Engineer: The target is an excisionase-family phage DNA-binding protein from Treponema.

Target sequence: MIMNMKQVMELTGYTQSYIYNLVHKKMIPVYKPNGGRLFFVKEEIEQWLLGGRQMTSEEMHKEADKMLLDMAARRSKRRTK

Starting antibody Fv, with heavy (HC) and light (LC) chains each numbered sequentially: VH: EVQLQQSGPELVKPGASVKMSCKASGYTIEFNIFHWVKQKPGQGLEWIGYIFLNTGSTKYNEKFKGKATLTSDKSSSTAYMELSSLTSEDSAVYYCARGRHFEYWGQGTLVTVSA VL: DIVMTQSPATLSVTPGDRVSLSCRASQSVGSNLHWYRQKSHESPRLLIKYVSELESGIPSRFSGSGSGSDFTLSINSVEPEDVGVYYCQNSGTNTVTFGSGTKLEIK

Computed backbone of the complex, before any changes:
Amino acid sequence: MIMNMKQVMELTGYTQSYIYNLVHKKMIPVYKPNGGRLFFVKEEIEQWLLGGRQMTSEEMHKEADKMLLDMAARRSKRRTK
Amino acid sequence: EVQLQQSGPELVKPGASVKMSCKASGYTIEFNIFHWVKQKPGQGLEWIGYIFLNTGSTKYNEKFKGKATLTSDKSSSTAYMELSSLTSEDSAVYYCARGRHFEYWGQGTLVTVSA
Amino acid sequence: DIVMTQSPATLSVTPGDRVSLSCRASQSVGSNLHWYRQKSHESPRLLIKYVSELESGIPSRFSGSGSGSDFTLSINSVEPEDVGVYYCQNSGTNTVTFGSGTKLEIK
Repeated sequence: MIMNMKQVMELTGYTQSYIYNLVHKKMIPVYKPNGGRLFFVKEEIEQWLLGGRQMTSEEMHKEADKMLLDMAARRSKRRTK
Repeated sequence: EVQLQQSGPELVKPGASVKMSCKASGYTIEFNIFHWVKQKPGQGLEWIGYIFLNTGSTKYNEKFKGKATLTSDKSSSTAYMELSSLTSEDSAVYYCARGRHFEYWGQGTLVTVSA
Repeated sequence: DIVMTQSPATLSVTPGDRVSLSCRASQSVGSNLHWYRQKSHESPRLLIKYVSELESGIPSRFSGSGSGSDFTLSINSVEPEDVGVYYCQNSGTNTVTFGSGTKLEIK
């Protein structure tokens, strides 16, 4: 579900100034299509409020590499007799 | 430094309700999210839910829906938790904690449910 | 639901030892893994956020590593004040799960 700035403020009690500061510091998940208004995904904000964050591109690559290595290790064990 | 003061221990009978409090020494917007955590004697930690002090917005662990009710009083910087229909399984220490990463913890409130 | 399993359950060490505490998630949590210590008769204290980010005021002898589903908390030279139970914690999309705990004690 998409939220605007006002809806995030109503959920959290954060001021607009504080949210802009979080956005500037890249500490809160946010979208700014075409450099316009800020939009937030409710599910991402809820994860963030619980101390989570979205994986970065680097973190996604690390996770994918680990999964591939684990799969290769499992297949190697099944082949050895 | 932010301090959280929780209400004193409670000795209650099965079937009753209990309401405990968590008072913050000051307001900071960064830490206006309050969590509640259960710890049974000799056991680990179990998240109950959170409340935003200012707005009263809540989220519950599904396990505690119907058991726990979170409220707040912005003017006194106090969060509350009420536990209903108490059983011996509710005997535990209940902590409040502030911030997205549980940065500050209260001293805990011991609830003992005894016939 | 994600299960967080910590090992060993109890670790007895001598001051000055280097120790490692393991935390495993039943499925990937990315870097959304945090560490707490609870001393006897005290409330928990945040030590590390996001696998490796040391919280302000925590001694530099503490460090964290890992990714995905396997994580380690390390203490490079244990001090007597480090006695307590260590919990890992994942921050899920709609809930919070704490690990089973590792009790650290001094011989």

Analyst: Every structure and binding outcome here comes from computation, and none from measurement.

Engineer: Step 1, true or false: HC R100K with LC S91L changes predicted binding very little.

Analyst: False; it deteriorates sharply. In the parent sequence, HC R100 in CDR-H3 lies against target W48 and L49 and hydrogen-bonds to the W48 backbone. LC S91 in CDR-L3 bonds to the backbone of target G51 and G52. Leucine lacks serine's hydroxyl and lysine lacks arginine's broad guanidinium group, so either could be responsible. The variant has no reliable pose, and both mutations are dropped.

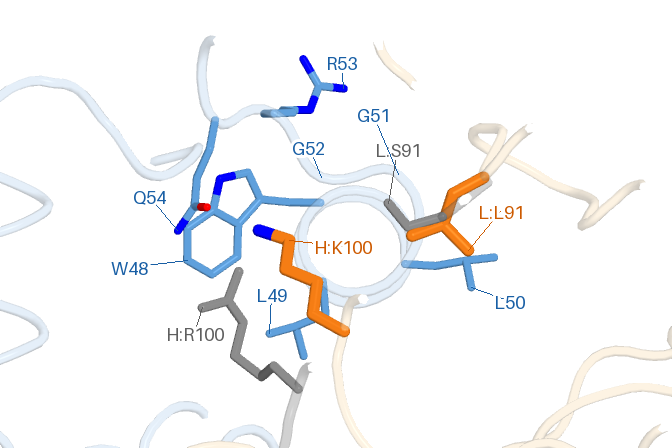
HC R100K and LC S91L beside target W48 through Q54, with old side chains gray, new ones orange and target residues blue. Only one of the repeated predictions is pictured each time, with dashes for its possible hydrogen bonds; the discussion ignores those that don't recur across predictions.

Engineer: Quick sanity check on step 2, HC F52W with LC S91Y: gain, loss, or wash?

Analyst: A large predicted loss. HC F52 in CDR-H2 rests on target T12 and L49, while LC S91 sits against the target's glycine loop. Both replacements are bulkier, so crowding is plausible, though there is no trustworthy model of the new complex to confirm it.

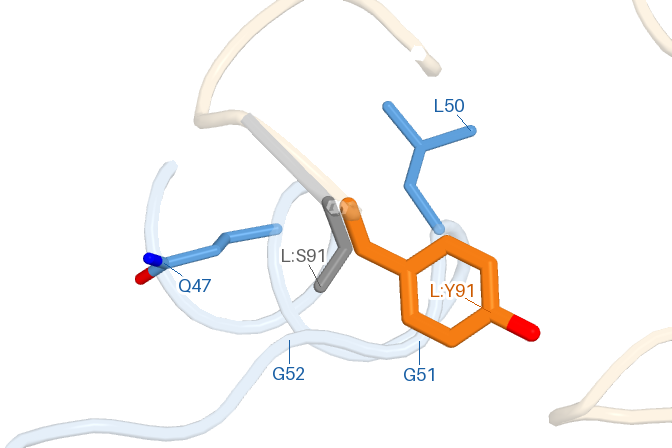
LC S91Y, overlaid on the parent pose, near target Q47, L50, G51 and G52.

Engineer: For step 3, say whether LC Y50I with LC G92Y raises predicted binding.

Analyst: It doesn't; it lowers it severely, leaving the pose uncertain. LC Y50 in CDR-L2 normally covers target G51 and R53 and bonds to the G51 backbone. LC G92 only grazes target Q47 and L50. Removing one ring, adding the other, or both could spoil the fit.

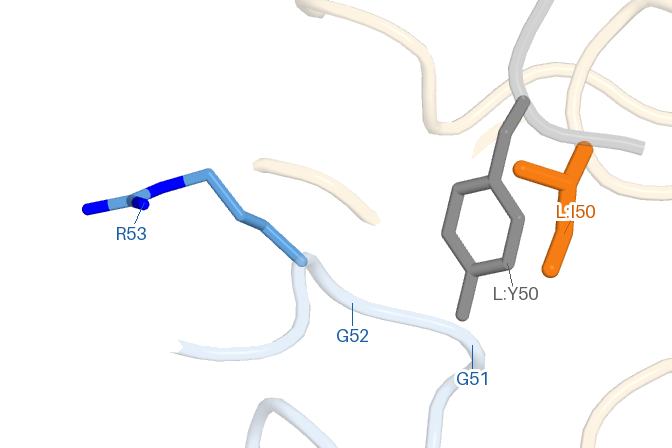
LC Y50I beside target G51, G52 and R53.

Engineer: Step 4, briefly: HC I29N plus HC Y50I, and binding?

Analyst: They impair it in the prediction. HC I29 in CDR-H1 nestles against target Y14, T15 and Y18; asparagine keeps the tyrosines but loses T15. HC position 50 touches target L50 with either side chain. Elsewhere, HC K59 reaches target E46, but HC F52 leaves target T12, and HC T55 and S57 lose their bonds to the target L11 backbone. That suggests CDR-H2 shifts unfavorably.

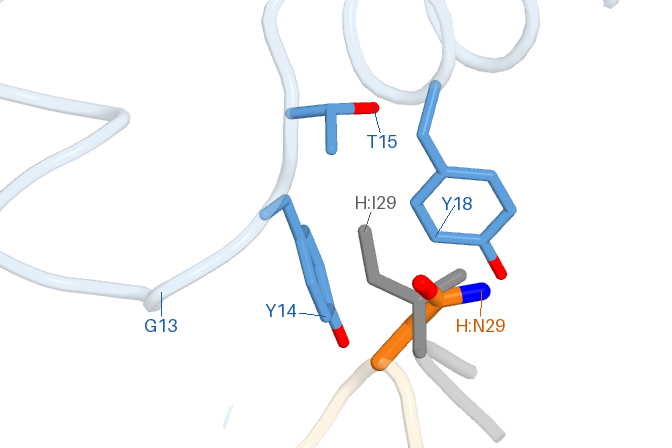
HC I29N beside target G13, Y14, T15 and Y18.

Engineer: Classify step 5, HC T55V with LC S91G, as affinity-enhancing, affinity-reducing, or neutral.

Analyst: Affinity-enhancing, as modelled, and both mutations join the parent sequence. HC V55 trades threonine's bond to the target L11 backbone for packing against target G13. LC G91 gives up serine's bonds to target G51 and G52, while its neighbor LC G92 gains a backbone-to-backbone bond with target L50. HC H101 and LC Y50 also lose their bonds to target G51. Glycine may let the loop settle more comfortably despite those losses, but neither mutation can be credited alone.

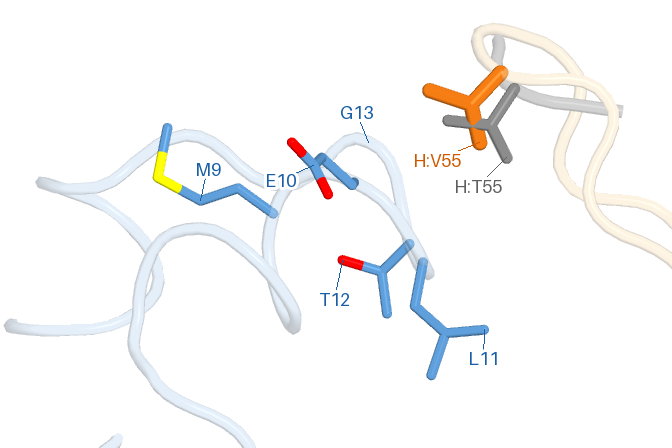
HC T55V beside target M9 through G13.

Engineer: Can you tell me whether step 6, LC Y50E, improves or worsens binding?

Analyst: It is predicted to worsen it greatly. The parent's tyrosine leans on target G52 and R53. Glutamate might seem a natural partner for that arginine, yet no dependable pose emerges. The likely lesson is that a negative charge cannot replace the ring's packing surface.

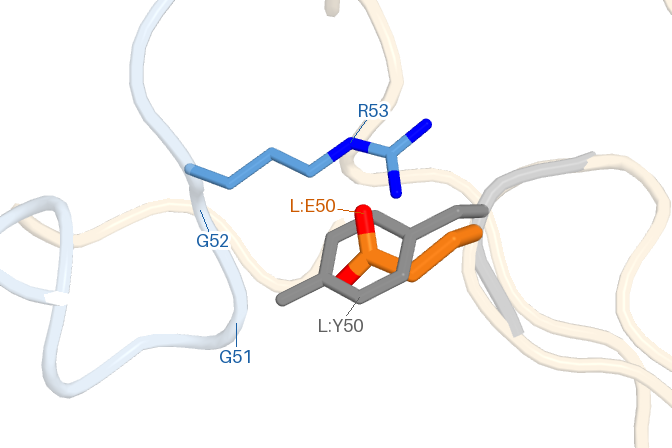
LC Y50E, overlaid on the parent pose, near target G51, G52 and R53.

Engineer: Step 7, true or false: HC F52W with LC S28G leaves predicted binding about the same.

Analyst: False; it deteriorates badly, and the new contacts cannot be resolved. LC S28 in CDR-L1 only brushes target E63, whereas HC F52 fits against target T12 and L49. An oversized tryptophan is the natural suspect, but both variants containing it carry a second mutation.

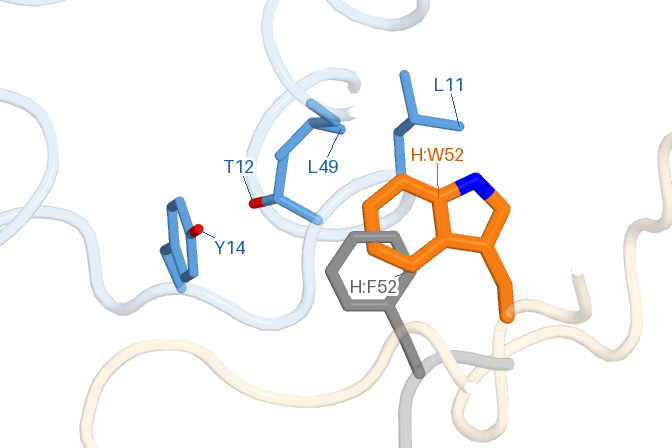
HC F52W beside target L11, T12, Y14 and L49.

Engineer: Quick check on step 8, HC I29Q with HC V55H: gain, loss, or wash?

Analyst: A computed loss. HC Q29 keeps isoleucine's packing partners and adds hydrogen bonds to target T15. HC H55 exchanges packing on target G13 for bonds to the backbone of target E10 and L11. However, HC W47 loses target L50, and HC S57 loses its bond to target L11. The new polar contacts may not repay those losses and the cost of shedding water.

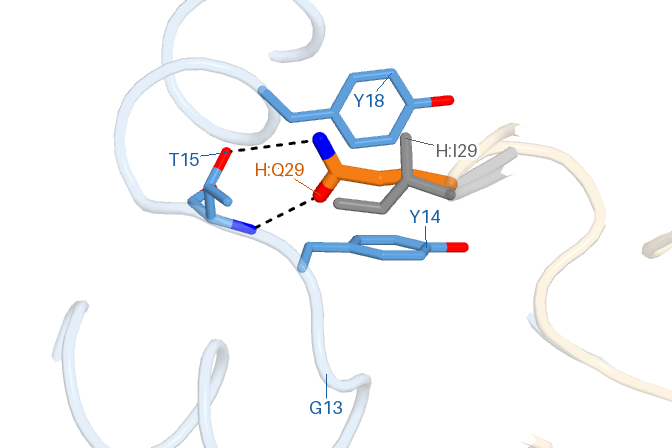
HC I29Q beside target G13, Y14, T15 and Y18.

Engineer: For step 9, say whether HC I29V with LC G92Y raises binding.

Analyst: It doesn't; predicted binding falls steeply, with no credible pose. Valine trims the side chain that meets target Y14, T15 and Y18. Tyrosine replaces the glycine whose backbone bonds to target L50. The latter looks more disruptive, though this pairing cannot separate them.

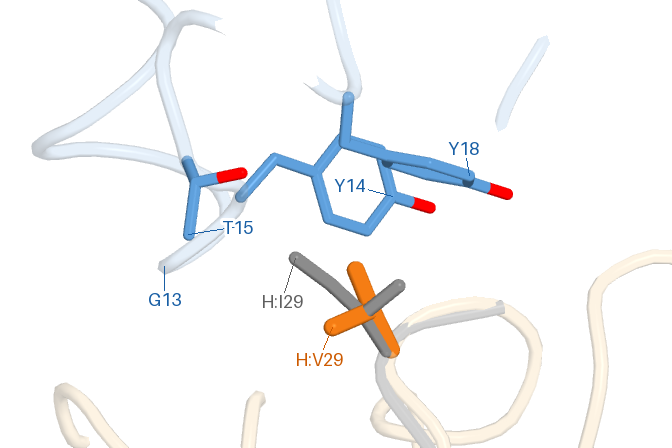
HC I29V beside target G13, Y14, T15 and Y18.

Engineer: Step 10, briefly: LC N32S plus LC Y50S, and binding?

Analyst: They are expected to impair it heavily. LC N32 in CDR-L1 touches target G52 and bonds to the target R53 backbone, and LC Y50 covers the same residues. The serines are probably too short to hold that loop, although the variant cannot be placed reliably.

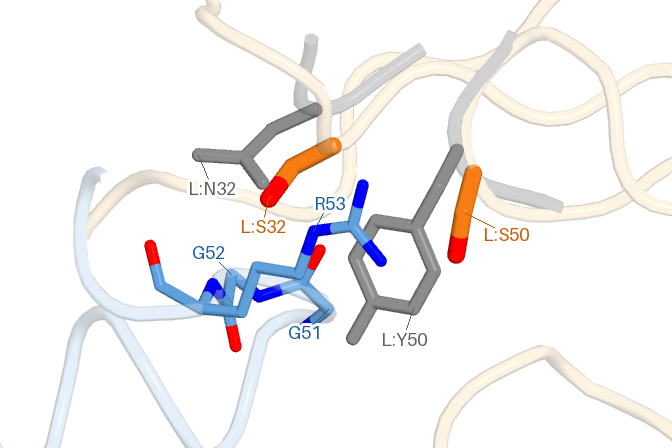
LC N32S and LC Y50S, overlaid on the parent pose, near target G51, G52 and R53.

Engineer: Classify step 11, LC G91I: affinity-enhancing, affinity-reducing, or neutral?

Analyst: Strongly affinity-reducing in the prediction, with no convincing complex. LC G91 makes only glancing contact with target L50, G51 and G52, but that need not mean there is room to spare. This single mutation suggests the target loop needs the space, consistent with the earlier leucine and tyrosine variants.

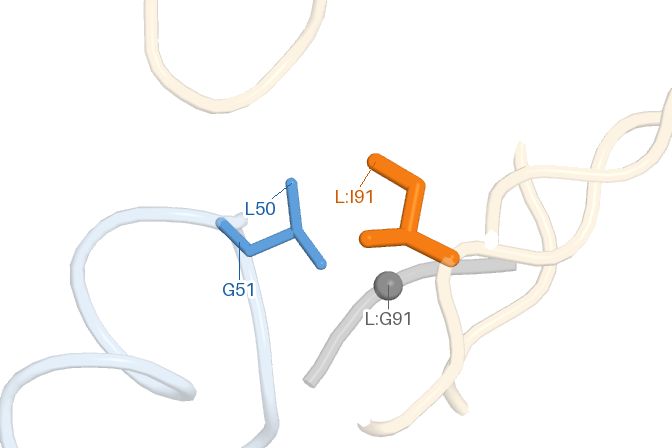
LC G91I beside target L50 and G51.

Engineer: Can you tell me whether step 12, HC N32I with HC H101T, improves or worsens binding?

Analyst: It worsens modelled binding drastically. HC N32 in CDR-H1 bonds to the target T12 backbone and sits against target Y14, while HC H101 now scarcely meets target G51. Isoleucine's side chain cannot make that bond, which may matter, but with two mutations and an uncertain pose the cause stays open.

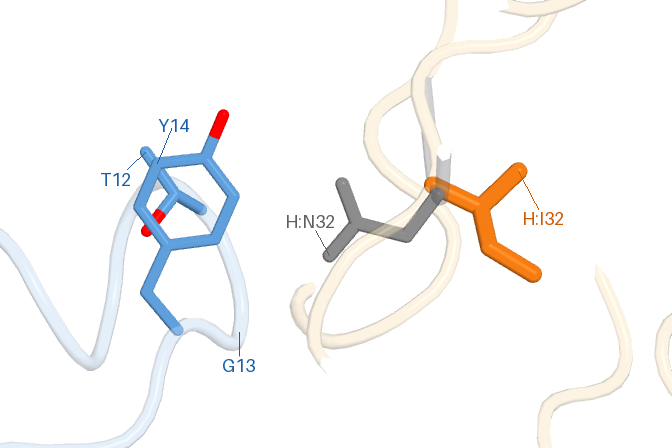
HC N32I, overlaid on the parent pose, near target T12, G13 and Y14.

Engineer: Step 13, true or false: compared with the parent sequence, LC G92L changes binding very little.

Analyst: False; predicted binding deteriorates sharply. Glycine's backbone bond to target L50 gives way to a bond and packing with target Q47. HC H101 gains contact with target G51, but HC R100 loses its backbone-to-backbone bond to that residue. Leucine appears to disturb main-chain pairing that is worth more than the added contacts.

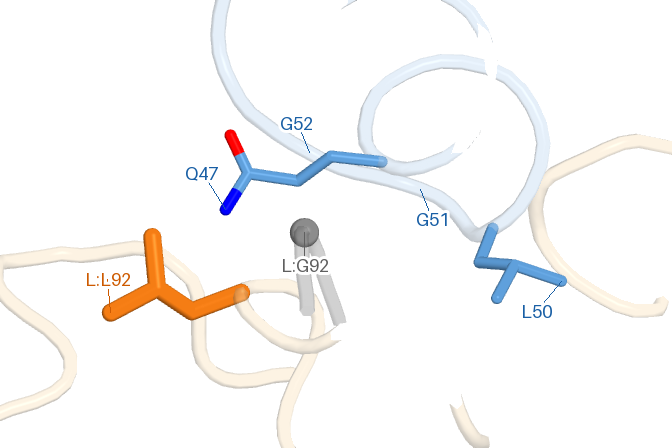
LC G92L beside target Q47, L50, G51 and G52.

Engineer: Sanity check on step 14, LC G91Y with LC V96I: gain, loss, or wash?

Analyst: A large predicted loss, without a usable pose. LC V96 in CDR-L3 already touches target L50, and LC G91 skirts target L50 through G52. Both mutations add bulk there. Crowding at LC position 91 would fit step 11, leaving the effect of LC V96I unknown.

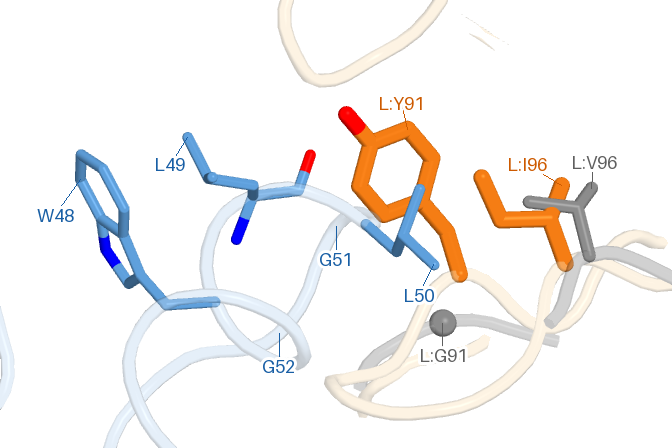
LC G91Y and LC V96I, overlaid on the parent pose, near target W48 through G52.

Engineer: For step 15, say whether LC T93V raises binding.

Analyst: It doesn't; computed binding is far lower. This CDR-L3 threonine lightly touches target E46, Q47 and L50, and valine still grazes the last two. The swap replaces a hydroxyl with a methyl, but the contacts do not explain so large a drop.

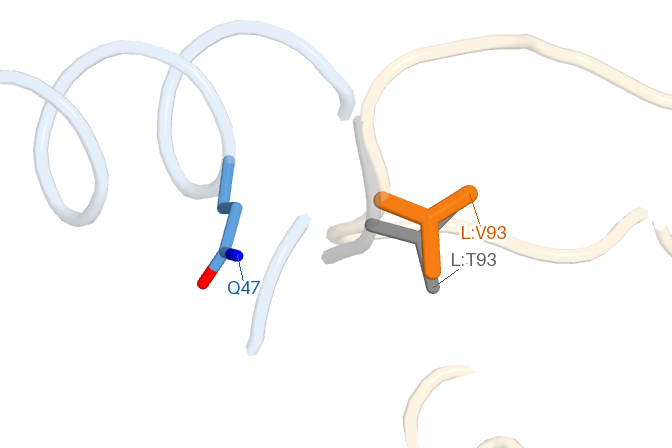
LC T93V beside target Q47.

Engineer: Step 16, briefly: HC I29S and binding?

Analyst: It impairs predicted binding. Isoleucine packs against target Y14, T15 and Y18, whereas serine hardly reaches the tyrosines. HC E30 picks up target Y18, but HC W47 loses target L50. Together with the asparagine and glutamine variants, this suggests the aromatic patch prefers a substantial nonpolar partner.

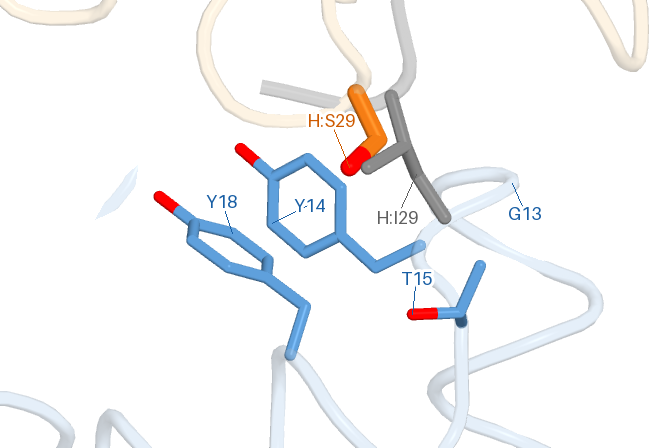
HC I29S beside target G13, Y14, T15 and Y18.

Engineer: Classify step 17, HC H101R with LC N32Y, as affinity-enhancing, affinity-reducing, or neutral.

Analyst: Strongly affinity-reducing, as modelled. In the parent sequence, LC N32 fits against target G52 and bonds to the target R53 backbone, with HC H101 at the edge of target G51. Larger residues could crowd this loop, and arginine adds positive charge near target R53. No reliable pose distinguishes these possibilities.

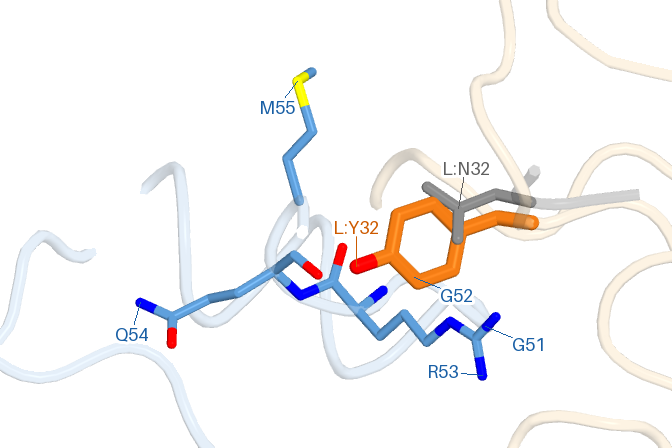
LC N32Y, overlaid on the parent pose, near target G51 through M55.

Engineer: Can you tell me whether step 18, LC T95P, improves or worsens binding?

Analyst: It improves predicted binding and is carried forward. LC T95 in CDR-L3 only brushes target L50, and proline has no consistent target contact. Meanwhile, HC K59 gains a salt bridge with target E46. The benefit is presumably indirect, perhaps because proline restrains the loop in a favorable shape.

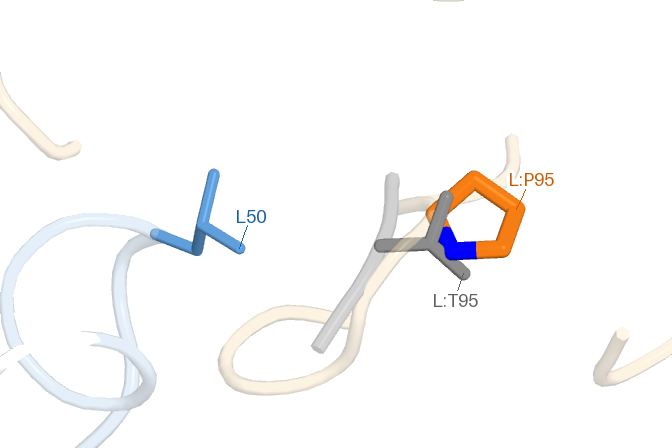
LC T95P beside target L50.

Engineer: Which design comes out best overall?

Analyst: The one carrying HC T55V, LC S91G and LC T95P. It is predicted to bind better than the start, with moderate confidence in its interface.

Final sequence: VH: EVQLQQSGPELVKPGASVKMSCKASGYTIEFNIFHWVKQKPGQGLEWIGYIFLNVGSTKYNEKFKGKATLTSDKSSSTAYMELSSLTSEDSAVYYCARGRHFEYWGQGTLVTVSA VL: DIVMTQSPATLSVTPGDRVSLSCRASQSVGSNLHWYRQKSHESPRLLIKYVSELESGIPSRFSGSGSGSDFTLSINSVEPEDVGVYYCQNGGTNPVTFGSGTKLEIK

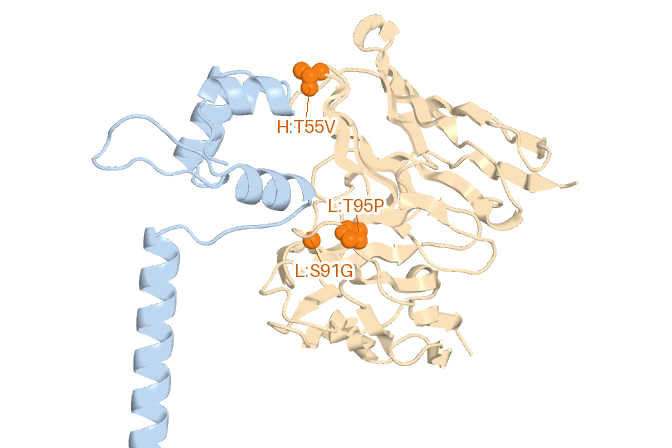
The whole final complex, with the target pale blue, the binder pale orange, and side chains that differ from the start as orange spheres.

Engineer: So what does this target want from a binder?

Analyst: The predictions favor nonpolar packing combined with hydrogen bonds to the target's backbone, across two patches. At target L11 through Y18, they favor hydrophobic HC I29 against the tyrosines, HC F52 and V55 around target T12 and G13, and small polar HC N32, N54 and S57 bonding to the main chain.

At target E46 through R53, HC W47, HC Y50 and LC V96 surround target L50, while HC F52 and R100 meet target L49. HC R100 and LC N32, H34 and G92 bond to the backbone of this stretch. Aromatic LC Y50 and acidic LC E53 engage target R53, and basic HC K59 pairs with target E46. In CDR-L3, the favored residues are glycines at 91 and 92, threonine at 93 and proline at 95.

The predictions disfavor bulk at LC 91 or 92, valine at LC 93, removing the LC Y50 ring, and polar replacements for HC I29. Extra hydrogen bonds alone do not ensure better predicted binding, especially when existing contacts are lost in exchange.